# Side-chain choices in a minibinder against a DUF2087 protein

A surface that mixes aromatic rings, charges of both signs and exposed loop backbone poses an awkward chemical problem. A binder has to cover the oily parts while offering partners to any polar groups it shields from water. This site on a DUF2087 domain-containing protein from Paenibacillus set that problem for an 88-residue helical minibinder. All structures and binding outcomes here came from a prediction model, not from measurements.

Target sequence: MNSKLNHFLDKDRKLRSWPAKRSNQRIVLEHLSTNFAEGVEYTEAEINELIKENHTFNDHCFLRRELVDNRLLGRTGDGSRYWKLPLPADREPS

Starting binder: SLKFKELLEEEKKKAEEEGDEFDEEIAEEVVRSQMNIEFAEKLMDELGLSEEDKEEFMRPFIEQAHQASEREIVEMVEAFIEFKKKQQ

Computed backbone of the complex, before any changes:
């Protein structure tokens, strides 16, 4: 059980706070990414709705950018399509 | 910082009641962010900003909420209001 994650979630398991430390930011982004299905292509609007449903501070554009920057979400250059990326091996602390 | 300690104690009690582990450093960070978000929202309400504008301010603010001071928040809200006036 990851006790660090639970501090950043509300009772409905939605992200309620953006962590200060990068390692904790990774943990909450990985949790957020569990809402995306593997092998599915999403429009930007569809990704935005999934993110909106899973956090409380109304900042889906920021979270979408962080998911892409942390290589949890892939996208086309024009942002027309998004897809879930596999977790990189070297970011798992064990 | 009496309110900070009260809110932190509330987080500790909730974790104990639910059987969750309690990480004090993270809980302090979360409480600080919540207090700063509440301060910014109250300030924007007092200044008459629409719900849409409040959401727009909060979008970039969330990254800084854990470390912002109240003075910095006032300055950020004032700058945001000036920015919105120039867009009209």
């Amino acid at each position: 059980m990851n006790s660090k994650l639970n501090h950043f979630l509300d009772k409905d398991r939605k992200l309620r706070s953006w962590p200060a430390k990068r390692s904790n930011q990774r943990i909450v982004l990985e949790h957020l990414s569990t809402n995306f299905a593997e092998g599915v292509e999403y429009t930007e609007a569809e990704i935005n709705e999934l993110i909106k449903e899973n956090h409380t501070f109304n900042d889906h554009c920021f979270l979408r950018r962080e998911l892409v920057d942390n290589r949890l979400l892939g996208r086309t250059g024009d942002g027309s399509r998004y897809w879930k990326l596999p977790l990189p091996a070297d970011r798992e602390p064990s | 910082s009496l309110k900070f300690k009260e809110l932190l104690e509330e987080e500790k009690k909730k974790a104990e009641e639910e059987g969750d582990e309690f990480d004090e450093e993270i809980a302090e960070e979360v409480v600080r962010s919540q207090m700063n978000i509440e301060f910014a929202e109250k300030l924007m309400d007092e200044l008459g900003l629409s719900e849409e504008d409040k959401e727009e301010f909060m979008r970039p603010f969330i990254e800084q909420a854990h470390q912002a001071s109240e003075r910095e928040i006032v300055e950020m809200v004032e700058a945001f209001i000036e920015f919105k006036k120039k867009q009209q």

Each variant was made from and compared with the current lead, meaning the best design up to that point. Replacements were carried forward only when a variant took the lead. Residues belong to the binder unless identified as the target's.

1. E25D shortened a helix 2 glutamate that formed a salt bridge with target K21. Predicted binding was essentially unchanged, and the starting design remained the current lead. D25 had no lasting contact with the target, which suggests that the bridge had been worth little, as is common for charge pairs exposed to water.

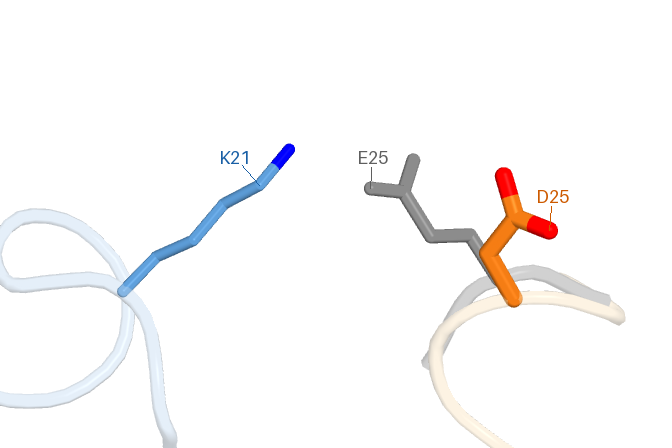
E25D beside target K21, with the old side chain in gray, the new one in orange and target residues in blue. These views use one predicted model apiece and draw its polar contacts as dashes; the description keeps to bonds found in a majority of the models.

2. E63R+H66S altered helix 3, where E63 lay against target F62 and H66 against target A20. The pair came out ahead in the prediction and became the current lead. R63 kept the contact with target F62 and added a salt bridge to target D59. S66 only grazed target A20, but Q67 now rested on it, and R59 gained a hydrogen bond to the backbone of target N58. Swapping a negative charge for a positive one near an aspartate plausibly helped, although neither replacement was tested alone.

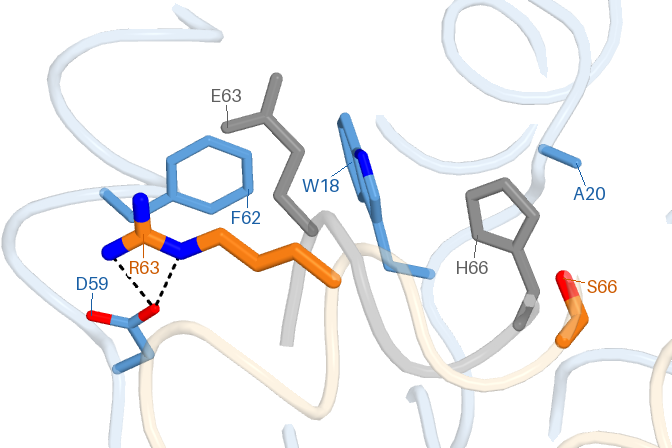
E63R+H66S with target W18, A20, D59 and F62.

3. E25Y+E29F put aromatic rings in place of two helix 2 glutamates. E25 had paired with target K21, while E29 had rested on target A20 and hydrogen-bonded to its backbone. The predicted loss was large, and the model could no longer place the binder with confidence. Since the E25 bridge had seemed dispensable, suspicion fell on the missing E29 hydrogen bond, though the bulk of either ring could have contributed.

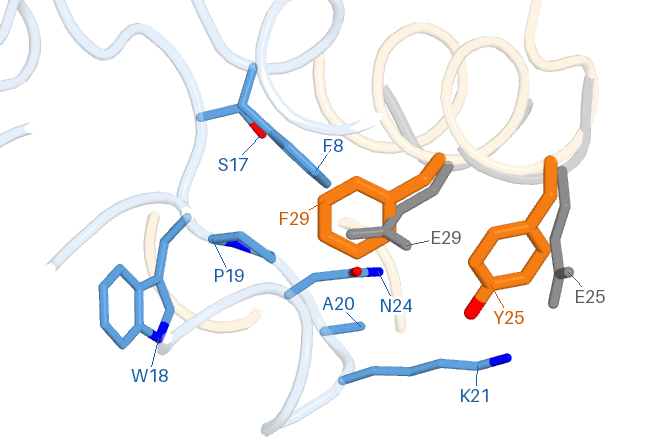
E25Y+E29F near target F8, the S17 to K21 stretch and N24.

4. R63W replaced the arginine that bridged to target D59 and leaned on target F62. This variant underperformed in silico. Tryptophan spread across target W18, F57, D59, F62 and L63, and even hydrogen-bonded to that aspartate. The broader contact apparently could not make up for the lost charge pair.

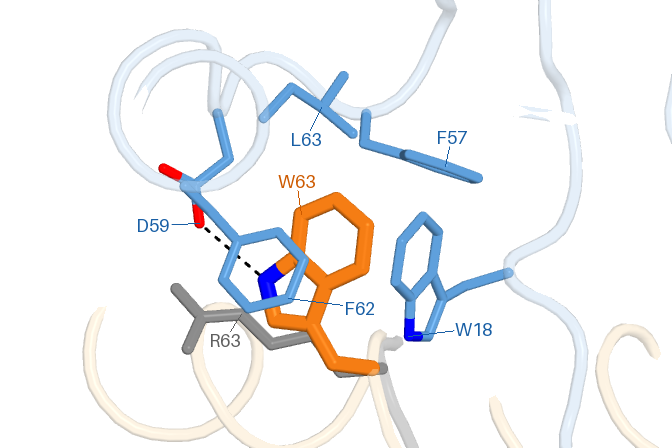
R63W among target W18, F57, D59, F62 and L63.

5. S33V changed a helix 2 serine that only brushed target S17. Predicted binding was reduced. Valine made equally faint contact, and R59 gained packing against target N58, so the contacts did not explain the loss. One possibility is that a side chain branched so near the backbone suited the helix poorly.

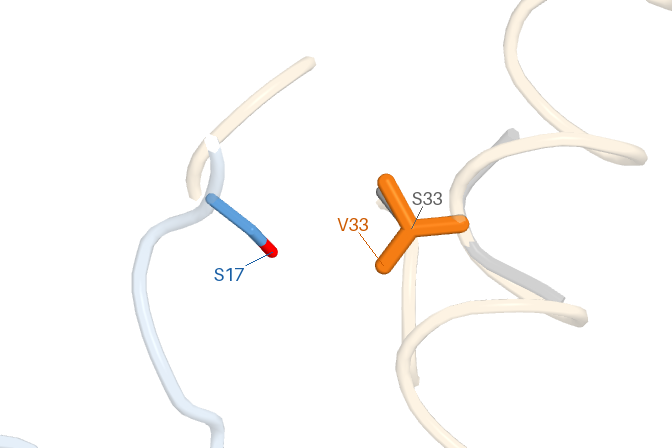
S33V next to target S17.

6. R59N exchanged the helix 3 arginine that lay along target D59 and hydrogen-bonded to the backbone of target N58. By the model, the variant was less likely to bind. Asparagine scarcely reached target F57, N58 and D59, and was probably too short to do the arginine's job.

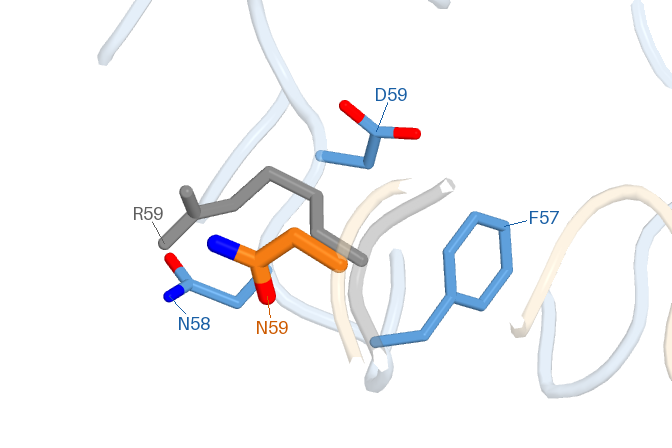
R59N with target F57, N58 and D59.

7. R59S put a small hydroxyl side chain in place of the same arginine, facing target N58 and D59. It came out behind in the prediction. Serine did hydrogen-bond to target D59, but the backbone bond was gone, as was the packing of binder D20 on target N6. Both replacements at position 59 pointed to a preference for arginine's reach, its charge, or both.

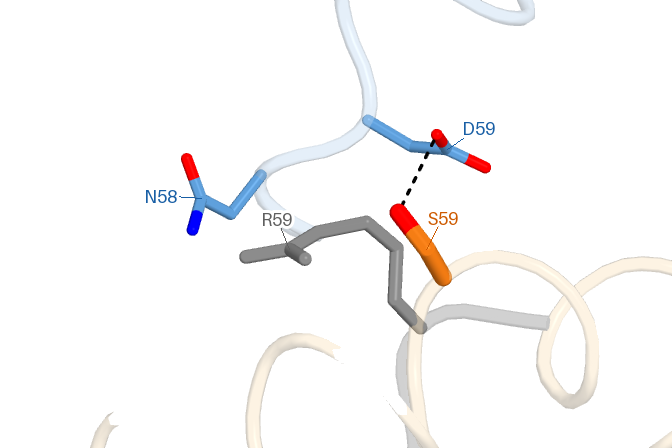
R59S with target N58 and D59.

8. Q34E+R63P changed a helix 2 glutamine at the fringe of target R16, together with the arginine that engaged target D59 and F62. Predicted binding fell sharply, and no reliable arrangement of the complex emerged. Proline cannot form the salt bridge and tends to distort helices, making it a likely contributor, but its effect could not be separated from that of Q34E.

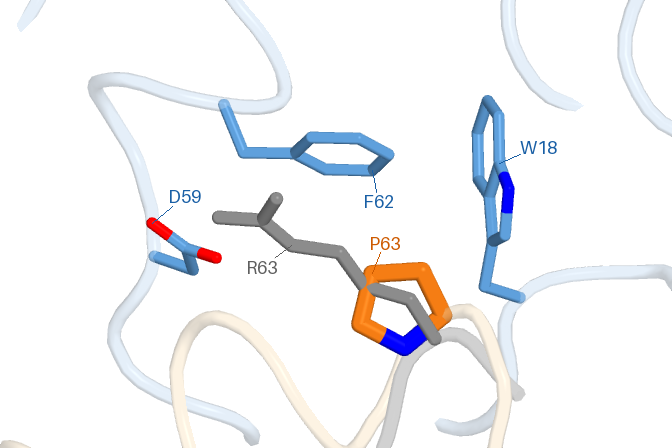
R63P near target W18, D59 and F62.

9. I26M swapped a branched hydrophobic residue for a flexible one where helix 2 met target K4, H7 and F8. The prediction was about level, and the current lead stayed. Methionine covered the same residues. Elsewhere, E11 hydrogen-bonded to target H7 and K14 to the backbone of target N6, while D20 traded its hydrogen bond with target N6 for a salt bridge with target R13. The patch seemed to accept either oily side chain.

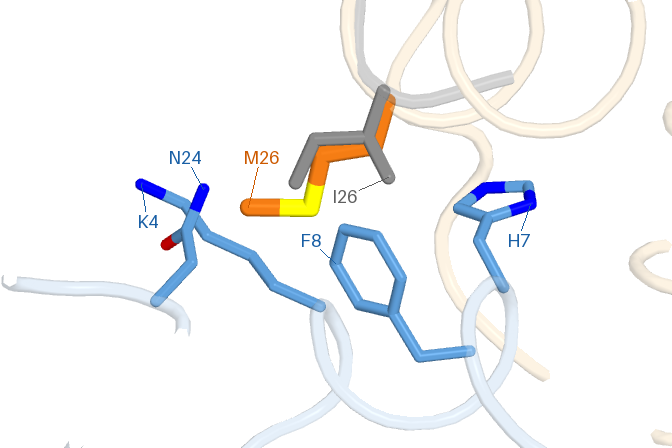
I26M with target K4, H7, F8 and N24.

10. E29K+E55R reversed two negative charges. E29 had bonded to the backbone of target A20, whereas E55, on helix 3, had no consistent partner in the current lead. The variant came out far behind in the prediction, with its position on the target uncertain. Lysine cannot accept a hydrogen bond from a backbone NH as glutamate can, which offered an explanation without ruling out a cost from E55R.

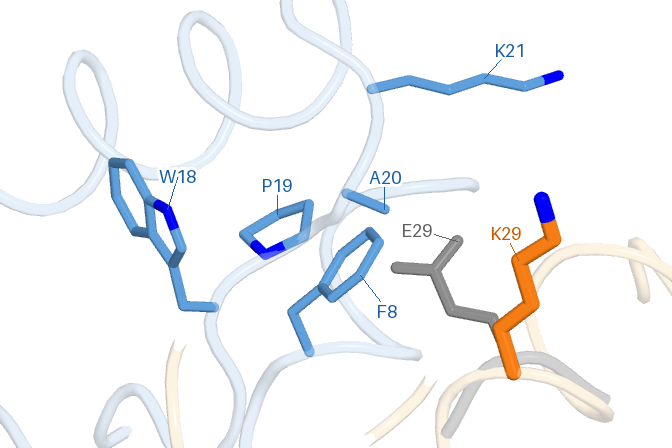
E29K near target F8, W18, P19, A20 and K21.

11. D20T+A27R replaced a loop aspartate that touched and hydrogen-bonded to target N6, and a helix 2 alanine just within reach of target H7. A large predicted loss followed, leaving no trustworthy complex to inspect. Arginine may have been too bulky for the space alanine occupied, or the loop change may have been costly.

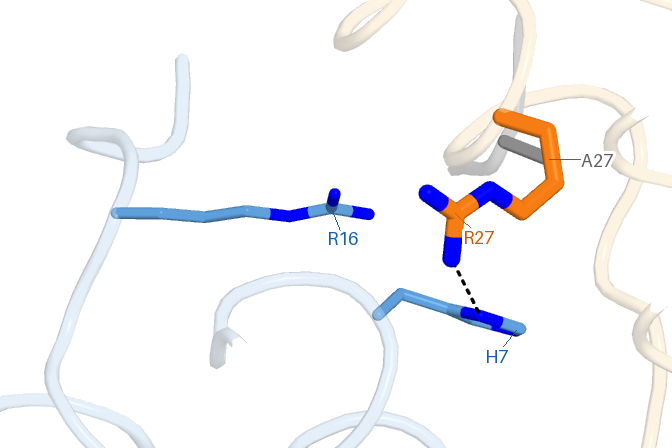
A27R with target H7 and R16.

12. E29L changed only the glutamate that sat against target A20 and bonded to its backbone. The model rated this variant much less likely to bind and could not settle on how it docked. Leucine offers packing but no hydrogen-bond acceptor, so this single replacement was direct support for the idea that the site needed the polar tip of E29.

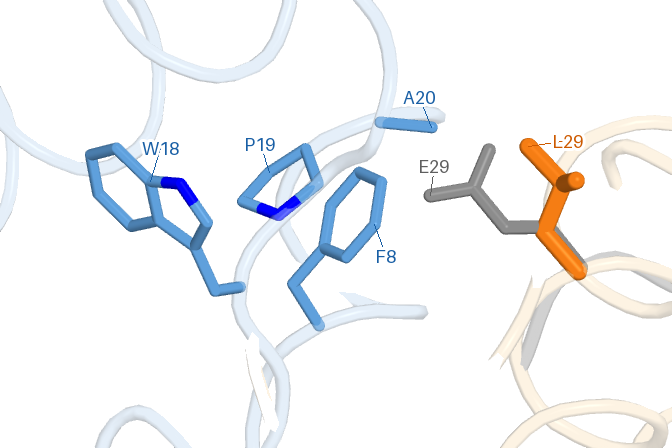
E29L near target F8, W18, P19 and A20.

13. E21S+E29F trimmed a loop glutamate resting on target S3 and put a ring in place of the glutamate bonded to target A20. The pair underperformed badly in silico, with no dependable binding geometry. The share of E21S was unknown, but the result fitted the pattern of a large predicted loss whenever E29 was removed.

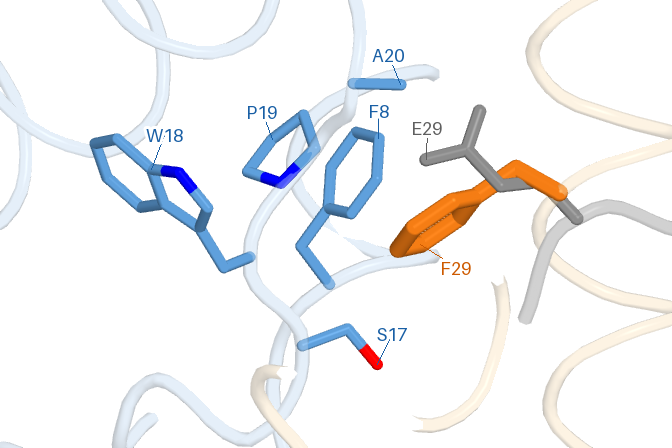
E29F with target F8 and the S17 to A20 stretch.

14. K14R+Q34I altered two neighbors of target R16: a helix 1 lysine that brought a like charge close to it, and the glutamine that skimmed it. Predicted binding improved, making this variant the current lead. R14 stayed near target R16 but hydrogen-bonded to the backbone of target N6 and L9, while E11 gained a bond to target H7. I34 still made only glancing contact. The new bonds were a plausible cause, though isoleucine could have helped in ways the contacts did not show.

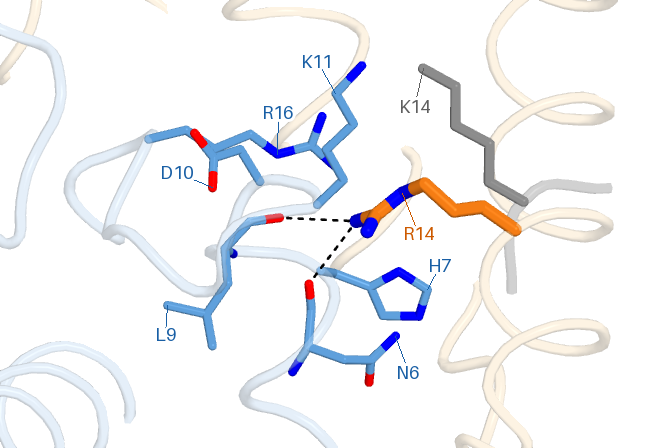
K14R among target N6, H7, L9, D10, K11 and R16.

15. D20Y placed an aromatic ring at the loop position that lay against target N6. The predicted gain was large, and the variant took over as the current lead. Tyrosine stretched across target S3, N6 and H7. R14 added packing and a backbone hydrogen bond at target D10, and D23 settled against target H7, while E11, F22 and V30 lost contacts with that histidine. The broad ring probably covered this part of the target helix better than a short, charged aspartate could.

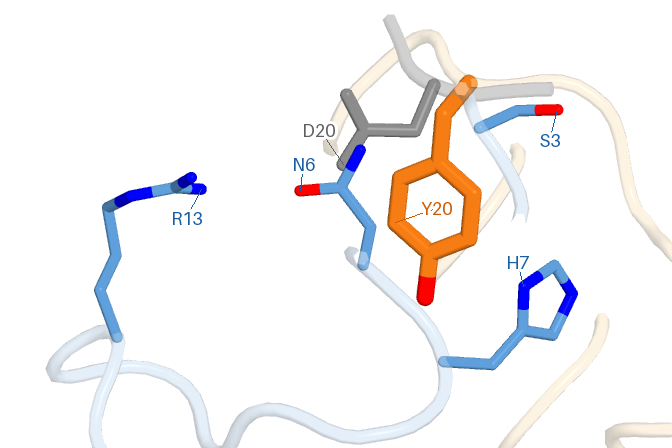
D20Y with target S3, N6, H7 and R13.

16. R14K+I34E restored lysine where arginine bonded to the backbone of target N6, L9 and D10, and replaced the isoleucine at the edge of target R16. Predicted binding hardly moved, so the current lead was kept. K14 retained the bonds to target N6 and L9 but not D10, and E34 formed a salt bridge with target R16. The two effects may have cancelled, or both may have been small.

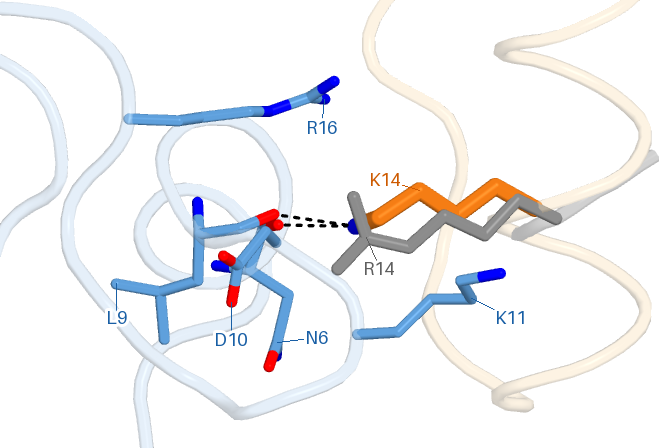
R14K with target N6, L9, D10, K11 and R16.

17. S33M+R63P changed the serine that lightly met target S17 and the arginine that contacted target D59 and F62, close to the like charge of target R65. The result was a predicted loss. M33 nestled against target S17 and P63 against target W18 and F62, but the salt bridge disappeared and V30 lost its packing on target F8. The missing charge and strain in the helix were likely causes, although S33M may have shared the blame.

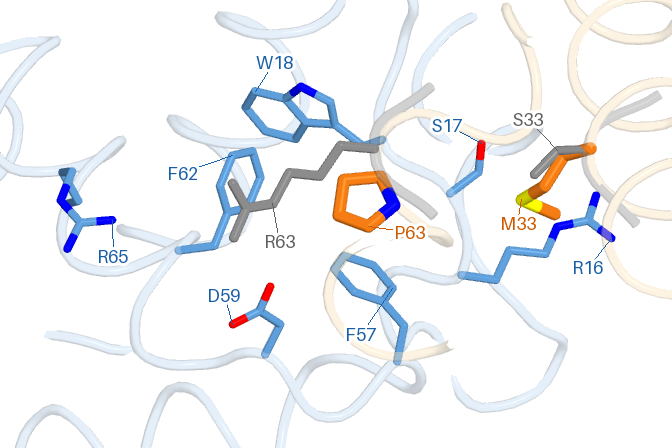
S33M+R63P near target S17, W18, D59, F62 and R65.

18. R14K+E55H replaced the arginine bonded to the backbone of target N6, L9 and D10, along with a glutamate that by then hydrogen-bonded to target N58. The variant roughly tied in silico and was not carried forward. Lysine again kept the bonds to target N6 and L9, H55 found no stable partner, and R63 no longer sat close to target R65. Neither the bond to target D10 nor the one from E55 appeared essential.

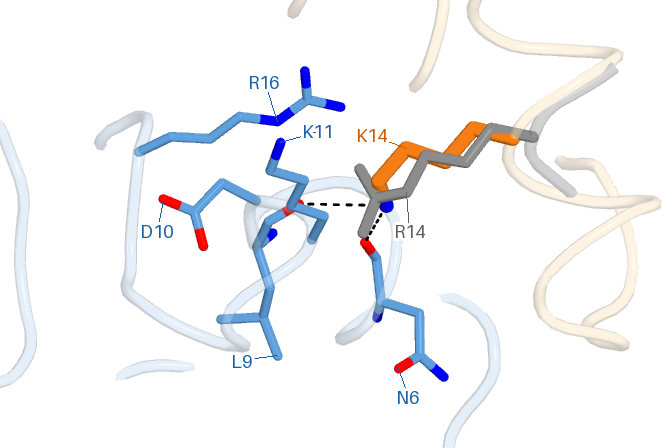
R14K beside target N6, the L9 to K11 stretch and R16.

The best design overall was variant 15, which carried K14R+D20Y+Q34I+E63R+H66S and came out far ahead of the start in the prediction.

Final binder: SLKFKELLEEEKKRAEEEGYEFDEEIAEEVVRSIMNIEFAEKLMDELGLSEEDKEEFMRPFIRQASQASEREIVEMVEAFIEFKKKQQ

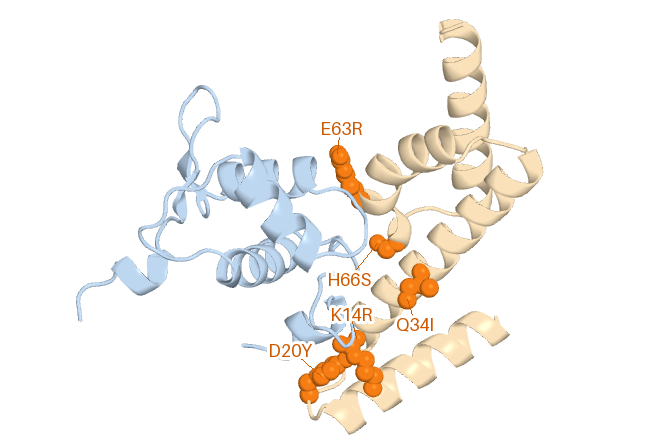
The final complex, with the target in pale blue, the binder in pale orange and side chains that differ from the start as orange spheres.

For this target, the predictions favored an aromatic side chain at binder position 20, where tyrosine covered target S3, N6 and H7. They also strongly favored glutamate at position 29, bonded to the backbone of target A20. On helix 3 they preferred arginine at both 59 and 63, long and positively charged beside target D59. Hydrophobic residues filled out the modelled interface, with isoleucine or methionine at 26 on target K4, H7 and F8. V30 rested on target F8 and I62 on target F57, though neither was varied.

The model was more relaxed about position 14, where lysine and arginine could both reach the target backbone, and about the polar contacts of positions 25 and 55. It argued against hydrophobic or positive residues at 29, short side chains at 59, valine at 33, and tryptophan or, on the evidence of paired replacements, proline at 63. Added bulk was favored over the target's first helix, while near target A20 and D59 the predictions preferred a matching hydrogen-bond partner or charge.